# Mutating a minibinder against a STAS/SEC14 domain-containing protein

The target is a STAS/SEC14 domain-containing protein from unclassified Sphingobacteriales.

Target sequence: MNVIIHHEKFKLSVLEDSHLQLSVSGDLHQLEVESIFIGLEQGLEQLRRADGKKVLLADVTKLADVHASGRRVVFLRLYNLGFDRIACFGRTSYIKYLIQFIIIGLRMSDRIRYFESEAAAREWLNS

Starting binder: DDDDDDEDEERIQALVVRAYLSDPDDPEALRAIKRAIRKRYKNNPEAVKGLLKIAEKFFGEDEEQ

Predicted structure:
Amino acid sequence: MNVIIHHEKFKLSVLEDSHLQLSVSGDLHQLEVESIFIGLEQGLEQLRRADGKKVLLADVTKLADVHASGRRVVFLRLYNLGFDRIACFGRTSYIKYLIQFIIIGLRMSDRIRYFESEAAAREWLNS
Amino acid sequence: DDDDDDEDEERIQALVVRAYLSDPDDPEALRAIKRAIRKRYKNNPEAVKGLLKIAEKFFGEDEEQ
């Protein structure tokens, strides 16, 4: 697994034959979210899945919030990265429904799902 | 019936896009999205509660009534 970002609030790695793996924590603002998206672009260049698909596993268990300026970056940048599947997992209903707003706004219900466990997220991601 | 859910979902989607791309302090849009969420998810009270909380955050109404 190759580490793309190692930051206090977020870590991004690529498992070259499998997926990008992101974990996030705390409160995210514009600059932090922009850094994550730069890393996601770099990770996608390194991803070498046999099927060519773009796949992300996102641990949002420790995420507290994404502020308005950060949410705007997600909304404007996420769709164009071209992910085929994004599996998020975490524990809070607040973050679950914050993610649901992104899914609704971007019409990505077939490509993004939230799970209450890592095991369920990984199962869906590999199905 | 299924057509009503699709129309409500389309209305919610449009209001969410508006929340991301325009001024967040929009009480008319907040009332509209709350109505659409309550209608679309009427059989899922937990989703209604969660989505209304996010809508209030996005449109800037902090707690009044």

Every structure and outcome here reflects a prediction model's view of the interface, not a laboratory measurement.

Mutant 1. Predicted binding with Q13I/Y20F/A47V worsens sharply. In the parent, here the starting binder, Gln13 on helix 1 hydrogen-bonds to the target's Arg107 and Gly105 backbone, which an isoleucine side chain cannot do. Binder Tyr20, against target Arg71, Phe75 and Ile102, loses its hydroxyl, and binder Ala47 grows beside target Tyr97. The mutant cannot be placed reliably, so the lost hydrogen bonding is only a plausible cause.

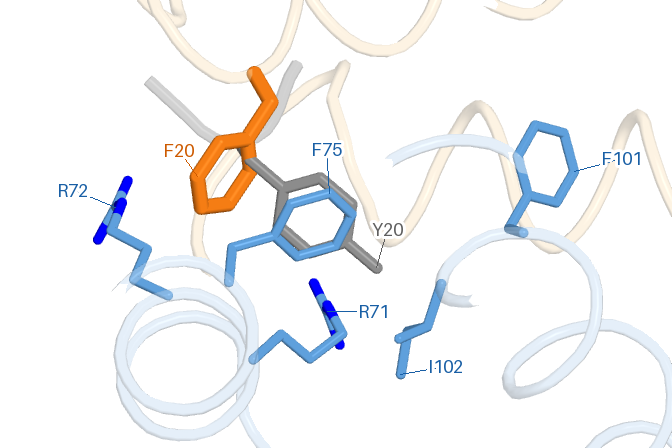
Y20F near target Arg71, Arg72, Phe75, Phe101 and Ile102, with the old side chain gray, the new one orange and target residues blue. Here and below, any dashes link polar atoms that lie close in one sampled model; the text follows the consensus of the predictions, so the two can differ.

Mutant 2. Given L21F/I54L/F58L, the model would expect greatly diminished binding. The parent's Leu21 rests on target Phe75, while Ile54 and Phe58 on helix 3 together cover target Arg71, Tyr94, Tyr97, Leu98 and Phe101. The replacements are all hydrophobic, yet no dependable complex emerges, suggesting that shape matters somewhere among these positions.

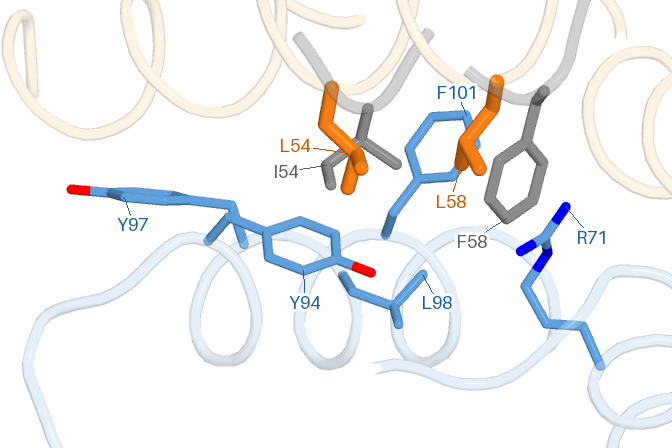
I54L/F58L with target Arg71, Tyr94, Tyr97, Leu98 and Phe101.

Mutant 3. Scoring Y20L/L21E/A55S predicts much poorer binding to the target. The binder loses its ring at position 20 and gains a charge where Leu21 met target Phe75. Binder Ala55, which grazes target Phe101, becomes polar. Burying a carboxylate against a nonpolar surface is usually costly, but the mutant's placement is too uncertain to confirm that explanation.

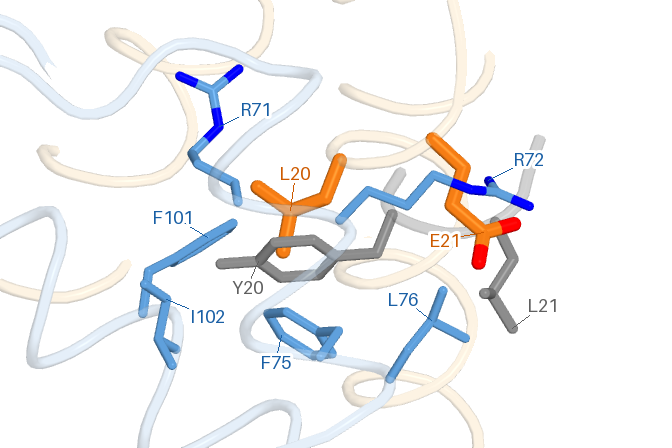
Y20L/L21E with target Arg71, Arg72, Phe75, Leu76, Phe101 and Ile102.

Mutant 4. Given G50D/K53L/A55T, the mutant is expected to fall far short of the parent in binding. Along binder helix 3, Gly50 brushes target Tyr97, Lys53 lies against target Tyr94, and Ala55 just reaches target Phe101. Larger side chains at 50 and 55 could crowd the target's rings, although the model offers no trustworthy arrangement in which to check.

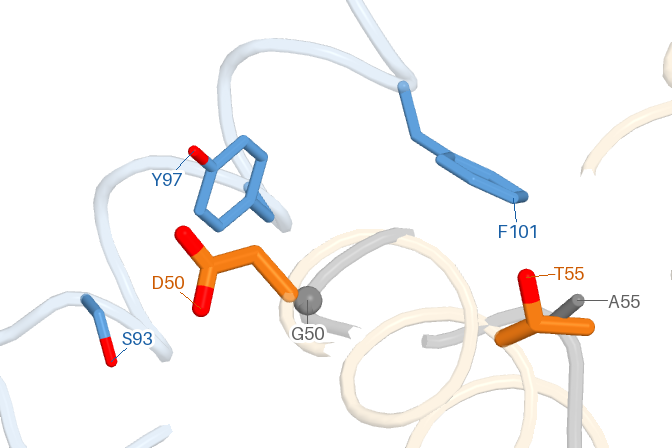
A55T/G50D laid onto the parent's pose, with target Ser93, Tyr97 and Phe101.

Mutant 5. E10Q/I33S/L51I is predicted to leave the binder far less potent than the parent. Neutralizing binder Glu10 removes the charge for its salt bridge to target Arg107, and serine offers target Phe101 less nonpolar surface than Ile33 on helix 2 did. Binder Leu51, against target Tyr97, Gln100 and Phe101, becomes beta-branched. Any of these could explain why no convincing complex forms.

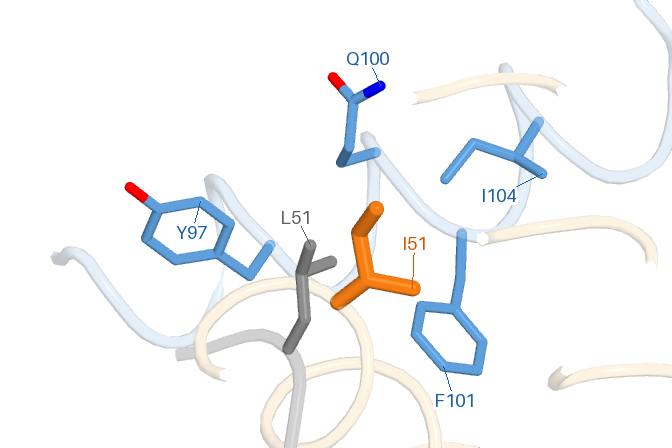
L51I laid onto the parent's pose, with target Tyr97, Gln100, Phe101 and Ile104.

Mutant 6. Modelled binding with Y20G/E46D worsens. Binder Gly20 only skims target Arg71, Arg72 and Phe75, losing the tyrosine's packing and the backbone hydrogen bond to Arg72. Position 46 stays marginal to target Tyr97. Binder Val16 replaces Val17 on target Phe75, while binder Leu21 and Ile37 gain target Leu76 and Phe101, respectively. These adjustments apparently cannot replace the missing ring.

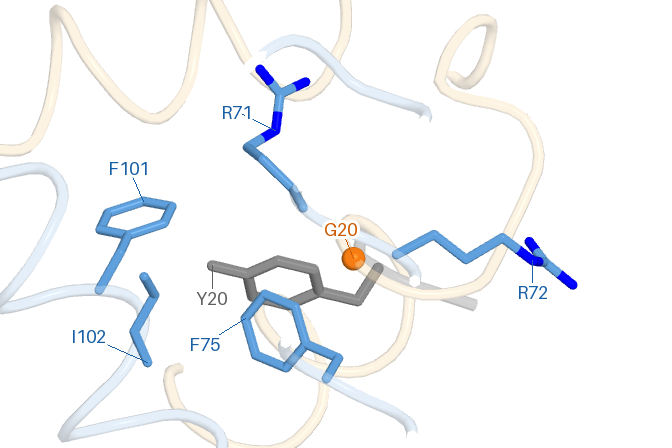
Y20G with target Arg71, Arg72, Phe75, Phe101 and Ile102.

Mutant 7. Given L30A/L51F, the model would expect diminished binding. Binder Phe51 keeps the leucine's partners and adds target Ile104, while binder Tyr20 and Ile37 gain packing against target Arg72 and Phe101. However, binder Ile12, Tyr20 and Ala47 loosen from target Ile104, Ile102 and Tyr97, respectively. Position 30 has no lasting contact with the target, so shortening it may act indirectly, perhaps through the binder's own fold.

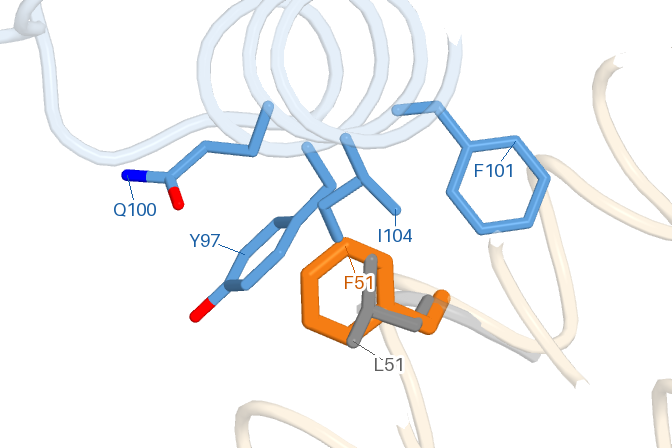
L51F with target Tyr97, Gln100, Phe101 and Ile104.

Mutant 8. Scoring Y20F/R35K/L51F predicts better binding, and this mutant becomes the parent. Binder Phe20 keeps target Arg71, Phe75 and Ile102 and adds Phe101, though its backbone bond to Arg72 goes. Binder Phe51 again reaches target Ile104 as binder Ile12 recedes from it, and Lys35 stays off the interface. A ring without a hydroxyl plausibly suits this largely nonpolar patch. Both Y20F and L51F appeared earlier in losing mutants, so a combination's outcome need not apply to each member.

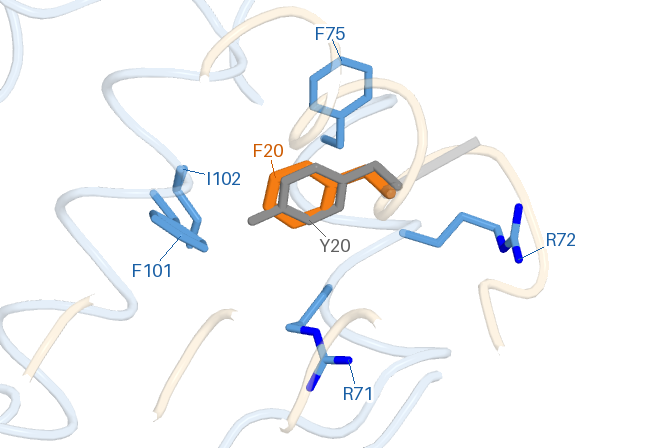
Y20F with target Arg71, Arg72, Phe75, Phe101 and Ile102.

Mutant 9. Given Q13L/F20Y, the mutant is expected to bind far less well than the new parent. Binder Leu13 retains only target Ile104, losing the hydrogen bonds to Gly105 and Arg107. The whole binder shifts: Tyr20 disengages, Glu10 loses its salt bridge, and Val16 leaves target Phe101 and Gly105, while Ala14 and Val17 settle on target Arg107 and Phe101. Since Tyr20 sat in the interface of earlier designs, losing Gln13 is the likelier cause.

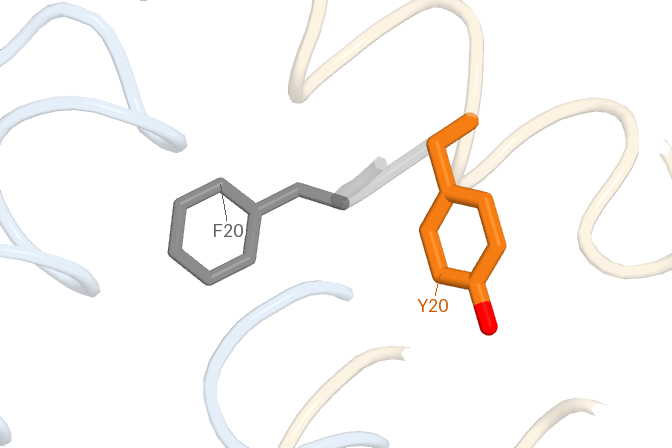
F20Y, with the parent laid onto the new pose and no target residue near enough to draw.

Mutant 10. I12N/V17I/F51I is predicted to render the binder much less potent. The parent's Ile12 lightly touches target Ile104, Val17 fits against target Phe75 and Gly105, and Phe51 spans target Tyr97, Gln100, Phe101 and Ile104. Isoleucine may be too bulky at 17 or poorly shaped at 51, but without a reliable complex these possibilities cannot be separated.

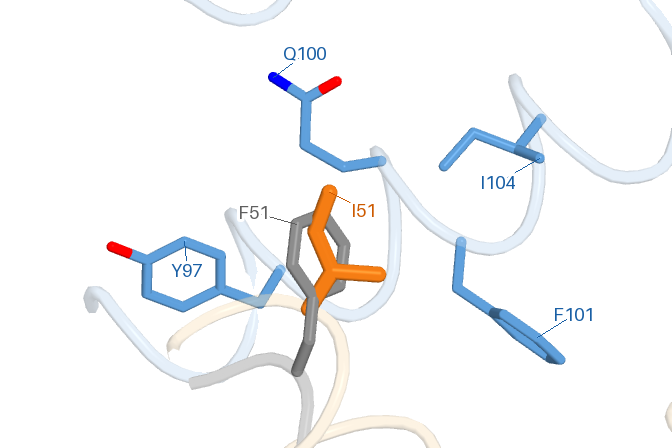
F51I with target Tyr97, Gln100, Phe101 and Ile104.

Mutant 11. Computed binding with V17L/F51V/I54F worsens greatly. Binder position 17 grows again, 51 trades its ring for a short branched group, and 54 gains a ring where isoleucine lay among target Tyr94, Tyr97, Leu98 and Phe101. The model cannot dock this mutant with confidence. A gap at 51 and crowding at the other sites are reasonable guesses.

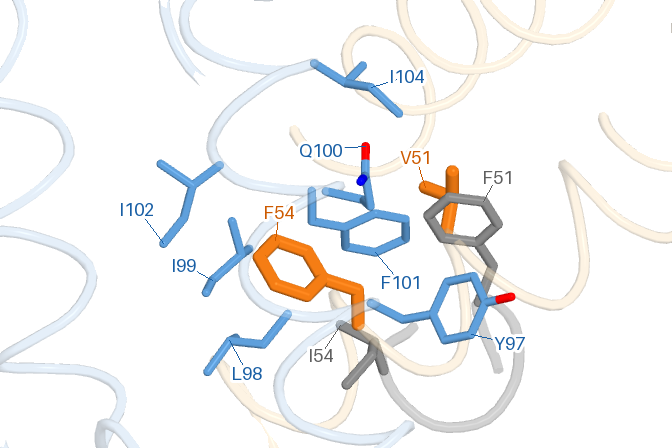
I54F/F51V laid onto the parent's pose, with target Tyr97, Leu98, Gln100, Phe101 and Ile104 among those drawn.

Mutant 12. Given Q13N/V17K/D23Y, the model would expect severely diminished binding. Binder Asn13 still hydrogen-bonds to target Arg107 and the Gly105 backbone, and exchanges packing on Ile104 for a bond to its backbone. Binder Lys17 keeps target Phe75 and Gly105 but brings positive charge close to Arg107, while binder Tyr23 makes no stable contact. Charge repulsion is a likely contributor, though the shorter reach at 13 may also matter.

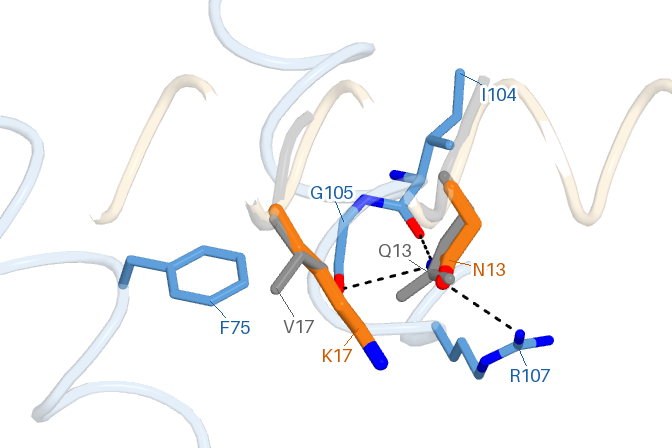
Q13N/V17K with target Phe75, Ile104, Gly105 and Arg107.

Mutant 13. Scoring R11S/L21R/G50P predicts far poorer binding. The parent's Leu21 lies on target Phe75 and Leu76, with its backbone bonded to target Arg72, so arginine there could meet a like charge. Proline at 50 could distort binder helix 3 beside target Tyr97, whereas binder Arg11 is outside the interface. With no credible placement for the mutant, both explanations remain inferences.

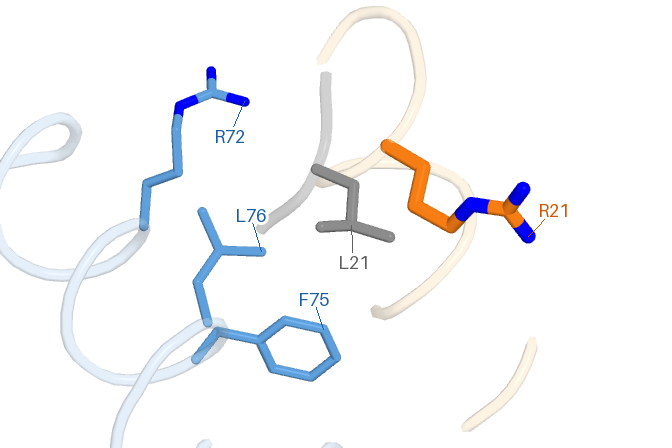
L21R laid onto the parent's pose, with target Arg72, Phe75 and Leu76.

Mutant 14. Given D23G/F58M, the mutant is expected to surpass the parent in binding, and both mutations carry forward. Binder Met58 keeps target Phe101 but gives up Arg71 and Leu98, and binder Val16 loses target Gly105. Loop position 23 has no steady partner before or after. The contacts do not explain the gain, although glycine might ease the turn after helix 1.

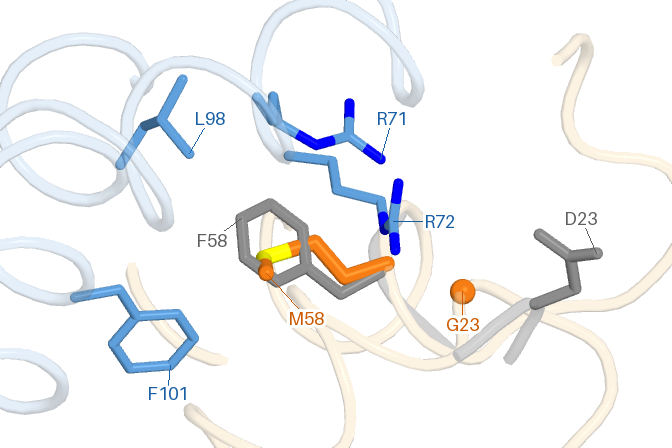
F58M/D23G with target Arg71, Arg72, Leu98 and Phe101.

Mutant 15. K53Y/E63Q/E64Q is predicted to leave the binder about as potent as the parent, which is retained. Binder Tyr53 leans on target Tyr94, which the parent's lysine only grazes. In the binder's tail, Gln63 loses faint contact with target Ala68 and Arg71, and Gln64 leaves target His67. These changes may cancel, or each may matter little.

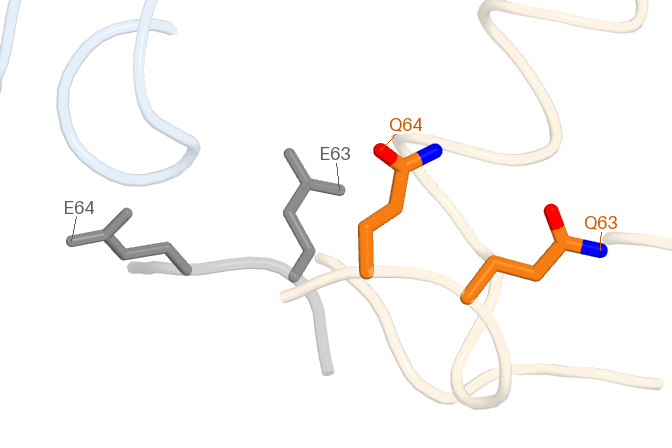
E64Q/E63Q, with the parent laid onto the new pose and no target residue near enough to draw.

Mutant 16. Predicted binding with E9D/S22N/I54Q improves, and these mutations are kept. Binder Gln54 touches target Tyr94, Tyr97, Leu98 and Phe101 just as isoleucine did, while Asp9 and Asn22 make no persistent contact. Binder Pro24 gains target Ala68 and binder Met58 gains target Arg71, as binder Phe20 loses a contact with target Leu98. Glutamine may pack through its methylenes while its amide suits the tyrosines' polar edges, but its contribution is not isolated.

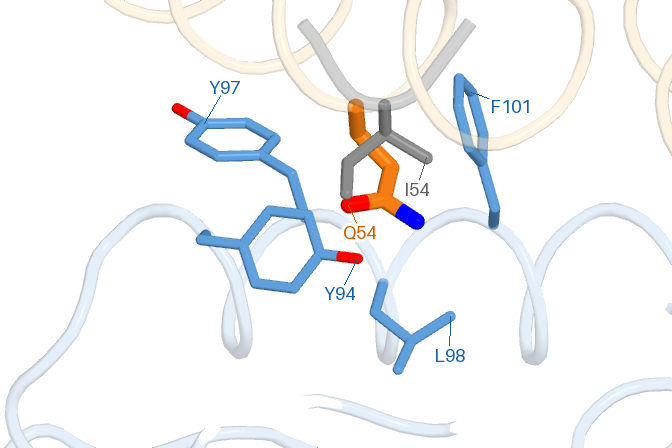
I54Q with target Tyr94, Tyr97, Leu98 and Phe101.

The best design is mutant 16, which carries E9D/Y20F/S22N/D23G/R35K/L51F/I54Q/F58M and is predicted to bind far better than the start, with a confidently modelled interface.

Final binder: DDDDDDEDDERIQALVVRAFLNGPDDPEALRAIKKAIRKRYKNNPEAVKGFLKQAEKMFGEDEEQ

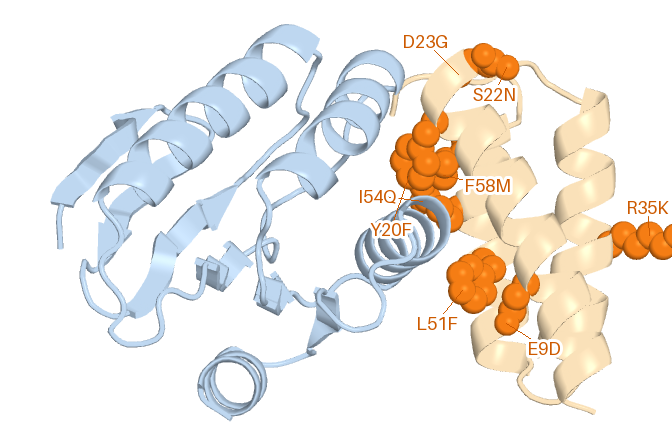
The final complex, with the target pale blue, the binder pale orange and side chains that differ from the start as orange spheres.

The predictions favor a binder that surrounds target Phe101 and its neighbors with mostly nonpolar side chains. Phenylalanines at binder positions 20 and 51 extend that cover toward target Phe75 and Ile104, supported by binder Val16, Val17, Leu21, Ile33, Ile37 and Ala55. Flexible, unbranched glutamine and methionine serve at 54 and 58. At the edges, binder Gln13 hydrogen-bonds to target Gly105 and Arg107, and binder Lys57 forms a salt bridge with target Asp65.

The predictions disfavor replacing the binder's Gln13, removing the ring at 20, placing charge at 17 or 21, using beta-branched residues at 51, and putting aspartate or proline at 50. Because every mutant combines several mutations, these preferences are inferred from combinations, and none is established for a single residue.